# Fitting a nanobody to the helical face of KhpA

A surface that mixes hydrocarbon with polar groups poses a chemical problem: burying the hydrocarbon is favorable, but stripping water from the polar groups costs energy unless they find new partners. The site on KhpA, an RNA-binding protein from Actinomycetota, was such a surface. It was largely helical, with alanines, leucines and isoleucine alongside histidine, asparagine and arginines.

The target, possibly one domain of the protein: MLSAALEHLVKGIVDHPDEVRITSATSPRGEVLEVRVHPDDRGRVIGRGGRNAKALRTLIGALAGSRRVRVDVADD

The starting nanobody: QWQLVESGGGLVQAGGSLRLSCTASGFTYRMLLTAWYRQTAGNEREWVAFINRNGNARYAKSVKGRFTISRDNAKNTVYLQMNSLKPEDTAVYYCATLALNRPTGEFSPYWGQGTPVTVSS

Structure prediction before any mutation:
Amino acid sequence: MLSAALEHLVKGIVDHPDEVRITSATSPRGEVLEVRVHPDDRGRVIGRGGRNAKALRTLIGALAGSRRVRVDVADD
Amino acid sequence: QWQLVESGGGLVQAGGSLRLSCTASGFTYRMLLTAWYRQTAGNEREWVAFINRNGNARYAKSVKGRFTISRDNAKNTVYLQMNSLKPEDTAVYYCATLALNRPTGEFSPYWGQGTPVTVSS
């Protein structure tokens, strides 16, 4: 559910939306949503000073409520 | 600068309906995803529904079949139609969006002040 929200957000800002992959992993510490994008899009998803990544985390955190959910942008 | 304003809350009896509105002004072209969430008196916050720019919607299990999220791009407004309301739907309802500034590539989260909804039995 939250992975669908994150996928849609990321696809709306990248130049290669067909390369967007969201994976979800559950651990005792909560859920981790990992974002993988085309290498040329990674800077846009992270943003200057990490600002875009922070904005994504903030929105997803608001939607997650009391559930522990973390958003990571993967290296290639 | 742009603003996000909720409206439409109020007092309604169980079984009734309300329509909430979430209107953006000032900065309008790339609300990538807009969501409603609610916070109850017990401080529990839960998402209710979200809708993407293309109109695809998702709902929390607790409201699916009773609530409908929709958008009117011409008015920069997202609606939450709430039907068959129950006392457990009592909460302050907030809308939130992630807005993209295309020239800079920056996006920022925004949310409004909330609109209270009380459902009496």
């Amino acid at each position: 559910m939250l992975s669908a929200a994150l996928e849609h957000l990321v696809k709306g800002i990248v130049d290669h939306p067909d390369e967007v992959r969201i994976t979800s992993a559950t651990s005792p510490r909560g859920e981790v949503l990992e974002v993988r994008v085309h290498p040329d899009d990674r800077g846009r998803v992270i943003g200057r000073g990490g600002r875009n990544a922070k904005a994504l985390r903030t929105l997803i955190g608001a939607l997650a409520g009391s559930r522990r959910v973390r958003v990571d942008v993967a290296d290639d | 600068q742009w603003q996000l304003v909720e409206s439409g809350g109020g007092l309604v009896q169980a079984g009734g309906s309300l329509r909430l509105s979430c209107t953006a002004s000032g900065f309008t072209y790339r609300m990538l995803l807009t969501a409603w969430y609610r916070q109850t008196a017990g401080n529990e916050r839960e998402w209710v529904a979200f809708i993407n720019r293309n109109g695809n919607a998702r709902y929390a299990k607790s409201v699916k079949g009773r609530f409908t999220i929709s958008r009117d791009n011409a008015k920069n407004t997202v609606y939450l139609q709430m039907n068959s309301l129950k006392p457990e739907d009592t909460a302050v309802y907030y809308c939130a969006t992630l807005a993209l500034n295309r020239p800079t590539g920056e996006f920022s989260p925004y949310w409004g002040q909330g609109t209270p909804v009380t459902v009496s039995s």

All structures and binding effects here were computed, so they are plausible estimates rather than measurements. Numbering runs sequentially along each chain and follows no antibody scheme. Mutations always refer to the binder, and each variant was built on and compared with the running best, initially the starting design.

## CDR2 and CDR3 against the helices

The first variant combined N52L and F107L. Binder N52, in CDR2, had rested against target H8 and hydrogen-bonded to it. Binder F107, in CDR3, had touched target I13 and the target's own N52, making a backbone hydrogen bond to the latter. The predicted binding of this pair vs. the running best: about equivalent.

Binder L52 kept the contact with H8 without the hydrogen bond, while L107 retained the old interactions and also reached target L56. Elsewhere, binder A35 lost contact with target L63. Small gains and losses may have cancelled, and the starting design stayed.

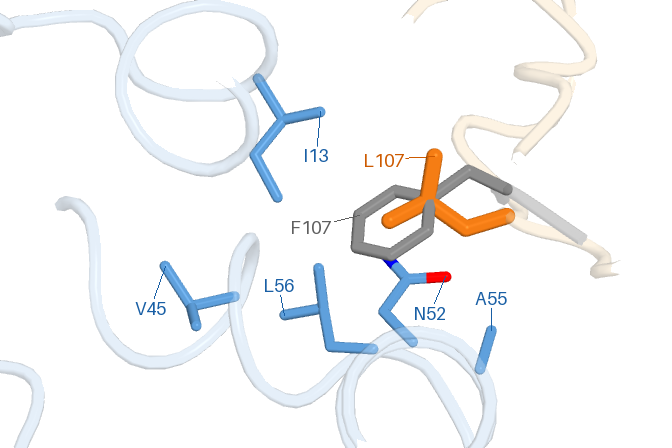
F107L beside target I13, N52 and L56, with the old side chain gray, the new one orange and target residues blue. These views use one predicted model apiece and draw its polar contacts as dashes; a bond that most other predictions lack is treated as absent in the text.

The next variant paired F107L with R58I, at a CDR2 arginine that had only grazed target A4. This yielded a binder predicted to grip the target about as firmly as the running best, and it was not kept. Binder I58 settled against target A4 and H8, L107 preserved the phenylalanine's contacts, and E106 met target R51. Extra contacts evidently did not guarantee a predicted gain.

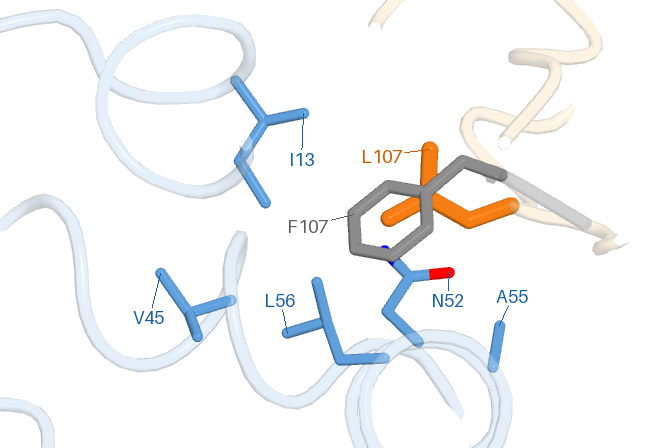
F107L among target I13, V45, N52, A55 and L56.

L98N and E106L both changed CDR3, where L98 had nestled among target L9, A55 and L56, and E106 had brushed target R51 and N52. Introduced into the running best, they produced a large loss in predicted binding. The variant could not be placed reliably on the target, so its contacts were unknown. A polar amide among hydrocarbon side chains was a plausible cause, although the loss of the glutamate could also have mattered.

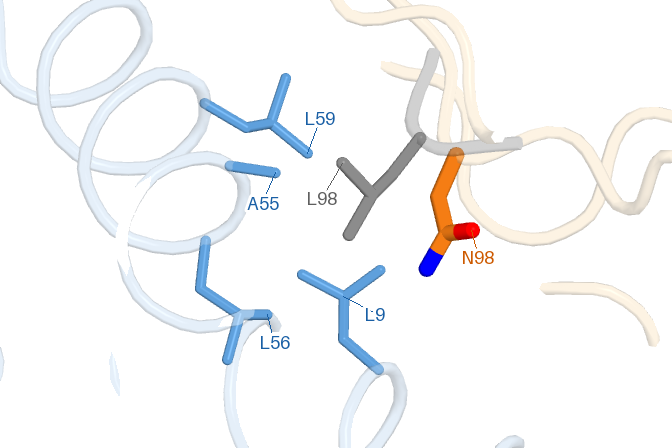
L98N laid onto the earlier design's pose, with target L9, A55, L56 and L59.

N52Q lengthened the binder amide that had bonded to target H8, and came with F107L beside target I13 and N52. The short version for this pair: likely no change in binding, so neither was adopted. Binder Q52 touched H8 without a hydrogen bond, L107 added target L56, and E106 gained contact with target R51. The bond to H8 again appeared dispensable, at least alongside L107.

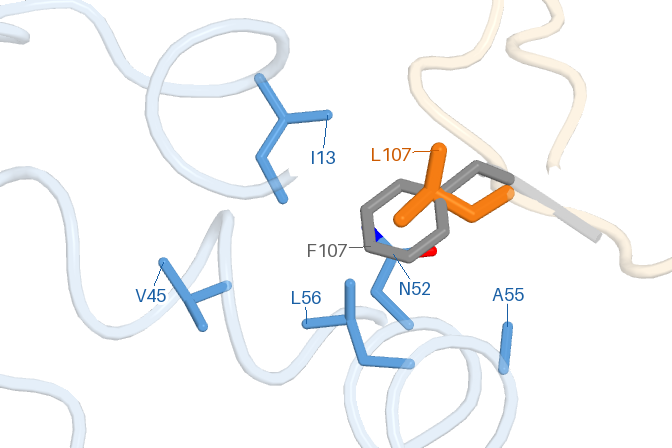
F107L and the surrounding target residues I13, N52, A55 and L56.

N52F, R58L, A96L and F107W came together. Binder N52 and F107 had held the contacts already described, while R58 and A96 had lightly touched target A4 and L59, respectively. Here the mutations sharply lowered predicted binding, and no dependable arrangement of the complex emerged. The added bulk at positions 52, 96 and 107 may have crowded the interface, but no single mutation could be blamed.

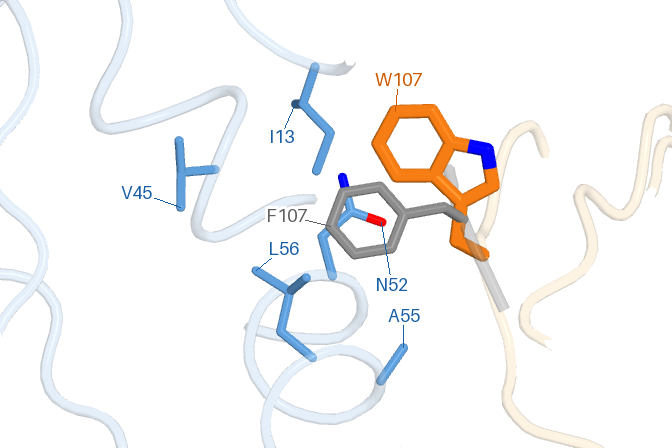
F107W with target I13, V45, N52, A55 and L56.

## Around the target's alanines and leucines

F50S replaced a CDR2 ring that had lain against target A5, and P109Y replaced a CDR3 proline that had covered target A55 and T58. If the binder took on both, its engagement with the target was expected to be impaired. The resulting geometry was uncertain. Serine may have left nonpolar surface uncovered, or tyrosine may have been too large for the proline's place.

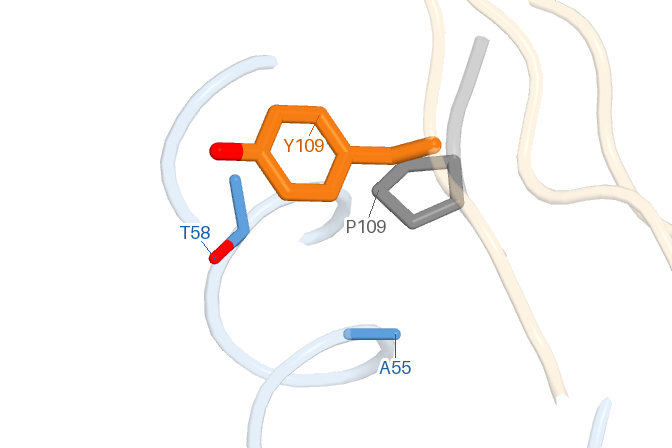
P109Y next to target A55 and T58.

A35G removed a CDR1 methyl group that had touched target L63, and L98A shortened the leucine among target L9, A55 and L56. The modelled binding of these mutations vs. the running best: weaker. No trustworthy contacts could be assigned. Both mutations removed hydrocarbon, which suggested an underfilled interface, though glycine might also have loosened the binder's backbone.

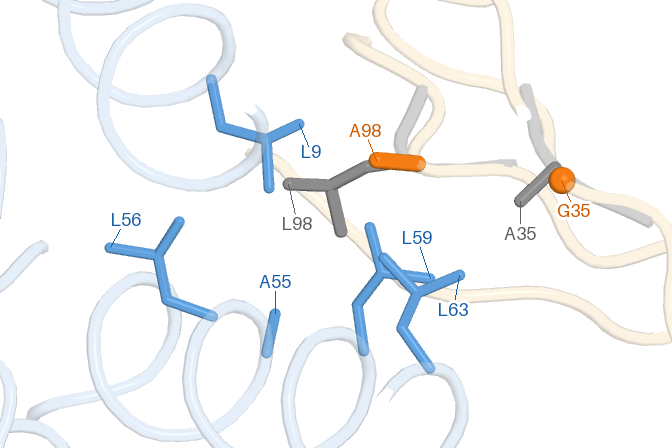
L98A and A35G with target L9, A55, L56, L59 and L63.

Another variant carried N52Q, L98W, F107K and S108I. Binder N52 had bonded to target H8, L98 and F107 had covered the patch that included target L9, I13 and L56, and S108 had skimmed target A55. The set yielded a binder predicted to grip the target far less firmly than the running best, with no well-defined placement. Since N52Q had been tolerated earlier, suspicion fell on the CDR3 mutations, especially a bulky indole at 98 and a charge beside target I13.

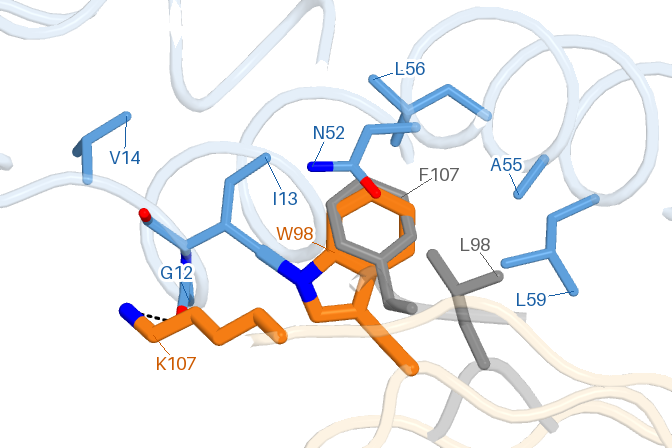
L98W and F107K with target I13, N52, A55, L56 and L59.

L32R, L33D, F50L and L98F spanned all three loops. Binder L32 had been in marginal contact with target L9, G12 and I13, while L33 had sat against target A5 and L9, F50 against A5, and L98 against L9, A55 and L56. Introduced into the running best, these mutations produced a steep loss in computed binding. The binding mode was unresolved. Burying an aspartate against hydrocarbon would be costly, making L33D a reasonable but unproven suspect.

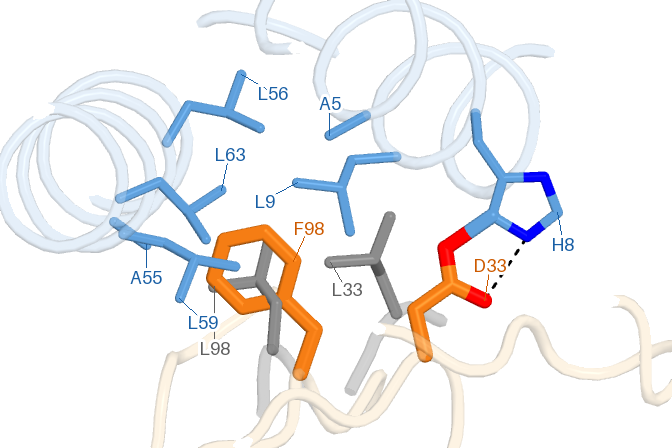
L98F and L33D with target A5, L9, A55, L56 and L59.

## The loops near target H8, L9 and I13

R30S and R53S replaced arginines in CDR1 and CDR2, neither of which had made lasting contact with the target. The short version for the two serines: likely much the same binding, and the running best stood. Binder S53 formed a hydrogen bond to target H8, and E106 came against target R51. An exposed hydrogen bond competes with water, which may explain why this one brought no clear benefit.

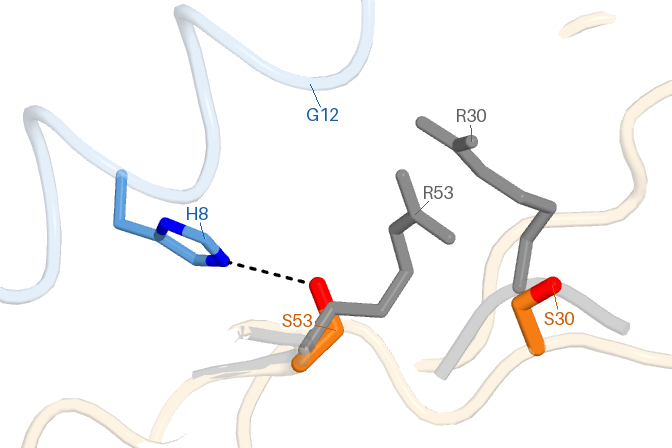
R53S and R30S with target H8 and G12.

L33N altered the leucine resting on target A5 and L9, and E106H altered the glutamate at the fringe of target R51 and N52. Here the pair greatly lowered expected binding, leaving the structure of the complex in doubt. As with aspartate, a polar group at binder position 33 probably suited its nonpolar neighbors poorly. Removing a negative charge near R51 offered a second explanation, and the two could not be separated.

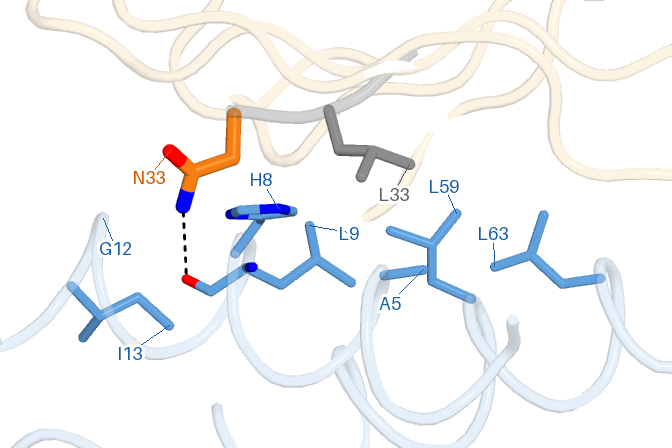
L33N among target A5, H8, L9, L59 and L63.

F50Y added a hydroxyl to the ring on target A5, while R58D reversed a charge at the edge of target A4. If the binder took on these mutations, its engagement was likely to be preserved, and they were not carried forward. Binder Y50 still lay against A5, and D58 only grazed target M1. Keeping the ring apparently sufficed at 50, while position 58 seemed to tolerate quite different chemistry.

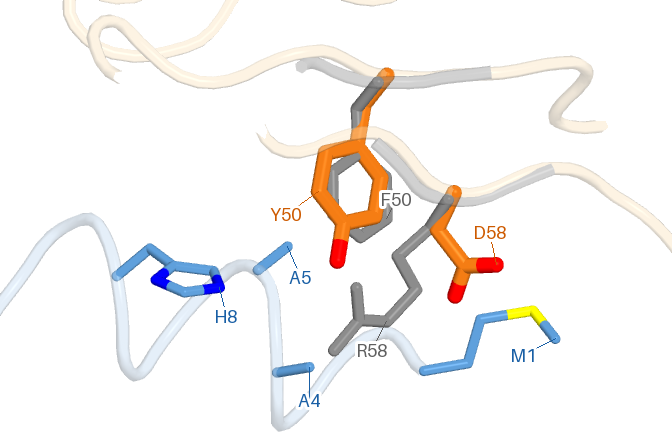
F50Y and R58D with target M1, A4, A5 and H8.

L98I reshaped the side chain among target L9, A55 and L56, and F107Y added a hydroxyl to the ring beside target I13 and N52. The predicted binding of this pair vs. the running best: weaker. Its position on the target was too uncertain to interpret. Isoleucine branches closer to the backbone than leucine, and a buried hydroxyl needs a partner, so either conservative change might have spoiled a close fit.

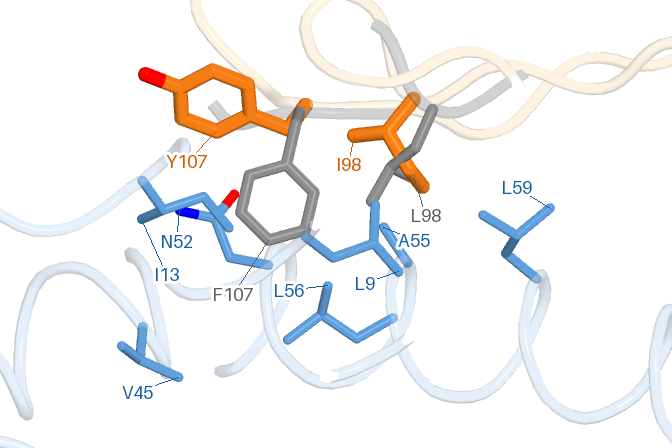
F107Y and L98I with target L9, I13, N52, A55 and L56.

N52Y replaced the binder asparagine bonded to target H8, together with F107L beside target I13 and N52. This yielded a binder predicted to grip the target more firmly, and it became the running best. Binder Y52 lay against H8 without the old hydrogen bond. L107 kept the earlier contacts and backbone bond and added target L56, while E106 gained contact with target R51.

The variants with leucine or glutamine at binder position 52 had differed from this one only there, so tyrosine made the difference in the presence of L107. Its broad ring may have covered the histidine better. Phenylalanine had appeared only with three other mutations, so that variant could not show whether the ring alone was enough.

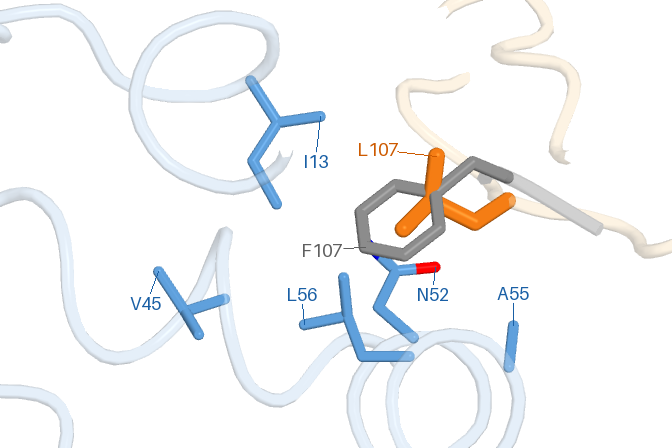
F107L shown with target I13, V45, N52, A55 and L56.

## The helix bearing target R51 and T58, and the binder's outer loops

On the design now carrying Y52 and L107, R30I changed an arginine that had brushed target G12, and P109V changed the proline on target A55 and T58. Introduced into the running best, they produced a gain in predicted binding, and both were kept.

Binder I30 had no persistent target contact, and V109 touched the same residues as proline. Meanwhile binder F50 lost contact with target A5, and L98 with target L56. These contacts did not explain the gain. Valine may have let CDR3 settle differently, but neither mutation was tested alone.

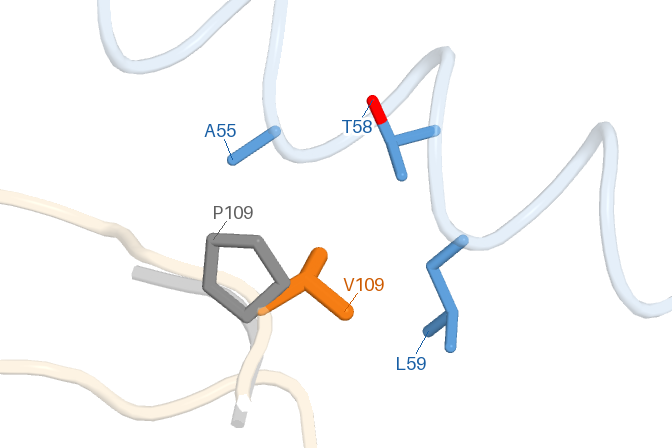
P109V with target A55, T58 and L59.

F50L, R53I, N54D and E106D were then made together. In the running best, binder F50 had rested on target M1 and L63, R53 and N54 had skimmed target H8, and E106 had formed a salt bridge with target R51. Here the mutations lowered modelled binding by a wide margin.

Binder L50 kept L63 but lost M1, I53 had no stable contact, and D54 remained at the edge of H8. D106 formed salt bridges with both target R48 and R51. The CDR2 changes, perhaps chiefly the loss of the ring at 50, probably outweighed any benefit from that charge pairing.

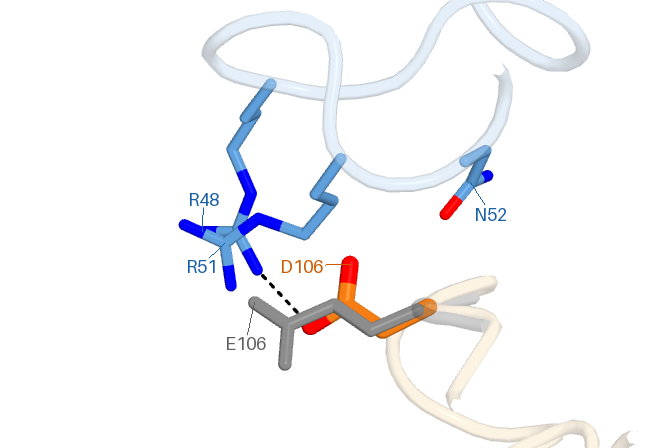
E106D with target R48, R51 and N52.

E106D next shortened the acid paired with target R51 in the company of S108G, at a serine that had lightly touched target R51 and A55. If the binder took on this pair, its engagement was expected to stay about the same, so the running best was unchanged. Binder D106 kept the contact and salt bridge with R51, and G108 just reached A55. Either acid seemed able to serve, and the serine side chain appeared to add little.

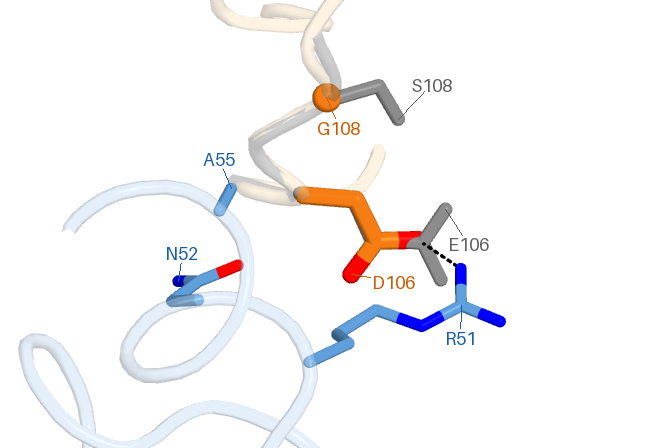
E106D and S108G with target R51, N52 and A55.

Y29G and T34V were combined with E106D and S108G. Binder Y29 and T34, in CDR1, had made no sustained contact with the target, while E106 had paired with target R51 and S108 had grazed R51 and A55. The predicted binding of this set vs. the running best: stronger, and all four were carried forward.

Binder G29 and V34 also lacked regular target contacts, G108 skimmed A55, and D106 bridged to both target R48 and R51. Comparison with the preceding variant pointed to one or both CDR1 mutations, at least in this background. They may have acted indirectly by changing how the loops sat. The R48 bridge was no guarantee of a gain, having also appeared in a variant predicted to bind far worse.

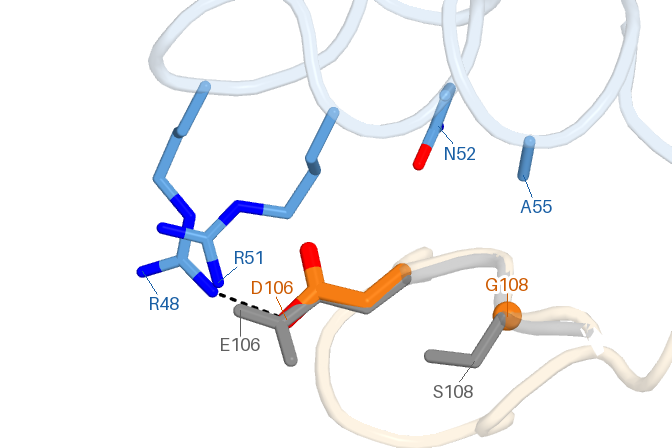
E106D and S108G with target R48, R51, N52 and A55.

## The whole interface

That variant was the overall best. It carried Y29G, R30I, T34V, N52Y, E106D, F107L, S108G and P109V, had a confidently modelled interface, and was predicted to bind far better than the starting design.

The final sequence: QWQLVESGGGLVQAGGSLRLSCTASGFTGIMLLVAWYRQTAGNEREWVAFIYRNGNARYAKSVKGRFTISRDNAKNTVYLQMNSLKPEDTAVYYCATLALNRPTGDLGVYWGQGTPVTVSS

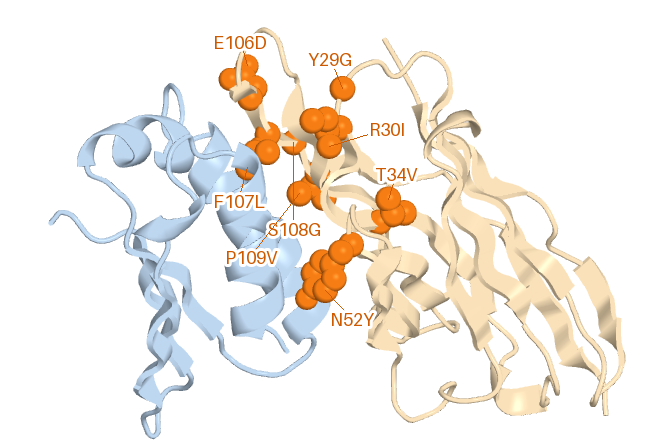
The final complex, with the target pale blue, the binder pale orange and side chains that differ from the start as orange spheres.

The predictions favored a center of medium-sized aliphatic side chains. Binder L33 covered target L9 and L59, binder L98 met L9, A55 and L59, and binder L100 touched I13. Binder L107 fitted against target I13, N52 and L56, and binder V109 against A55, T58 and L59.

Aromatic residues were favored beside this center. Binder Y37 lay on target A62, and binder W47 and F50 on M1 and L63, with W47 also hydrogen-bonding to the L63 backbone. Binder Y52 covered target A5 and H8 and bonded to the A5 backbone. At the polar edge, the preferred design kept backbone hydrogen bonds from binder G105 and L107 to target N52, with an acid at 106 facing target R48 and R51.

The predictions argued against replacing leucine at binder positions 33 or 98, removing the ring at 50 or the acid at 106, and placing tyrosine, tryptophan or lysine at 107 or tyrosine at 109, although each warning came from combined mutations. Overall, they favored close nonpolar fit with matched polar groups at its border over simply adding bulk or contacts.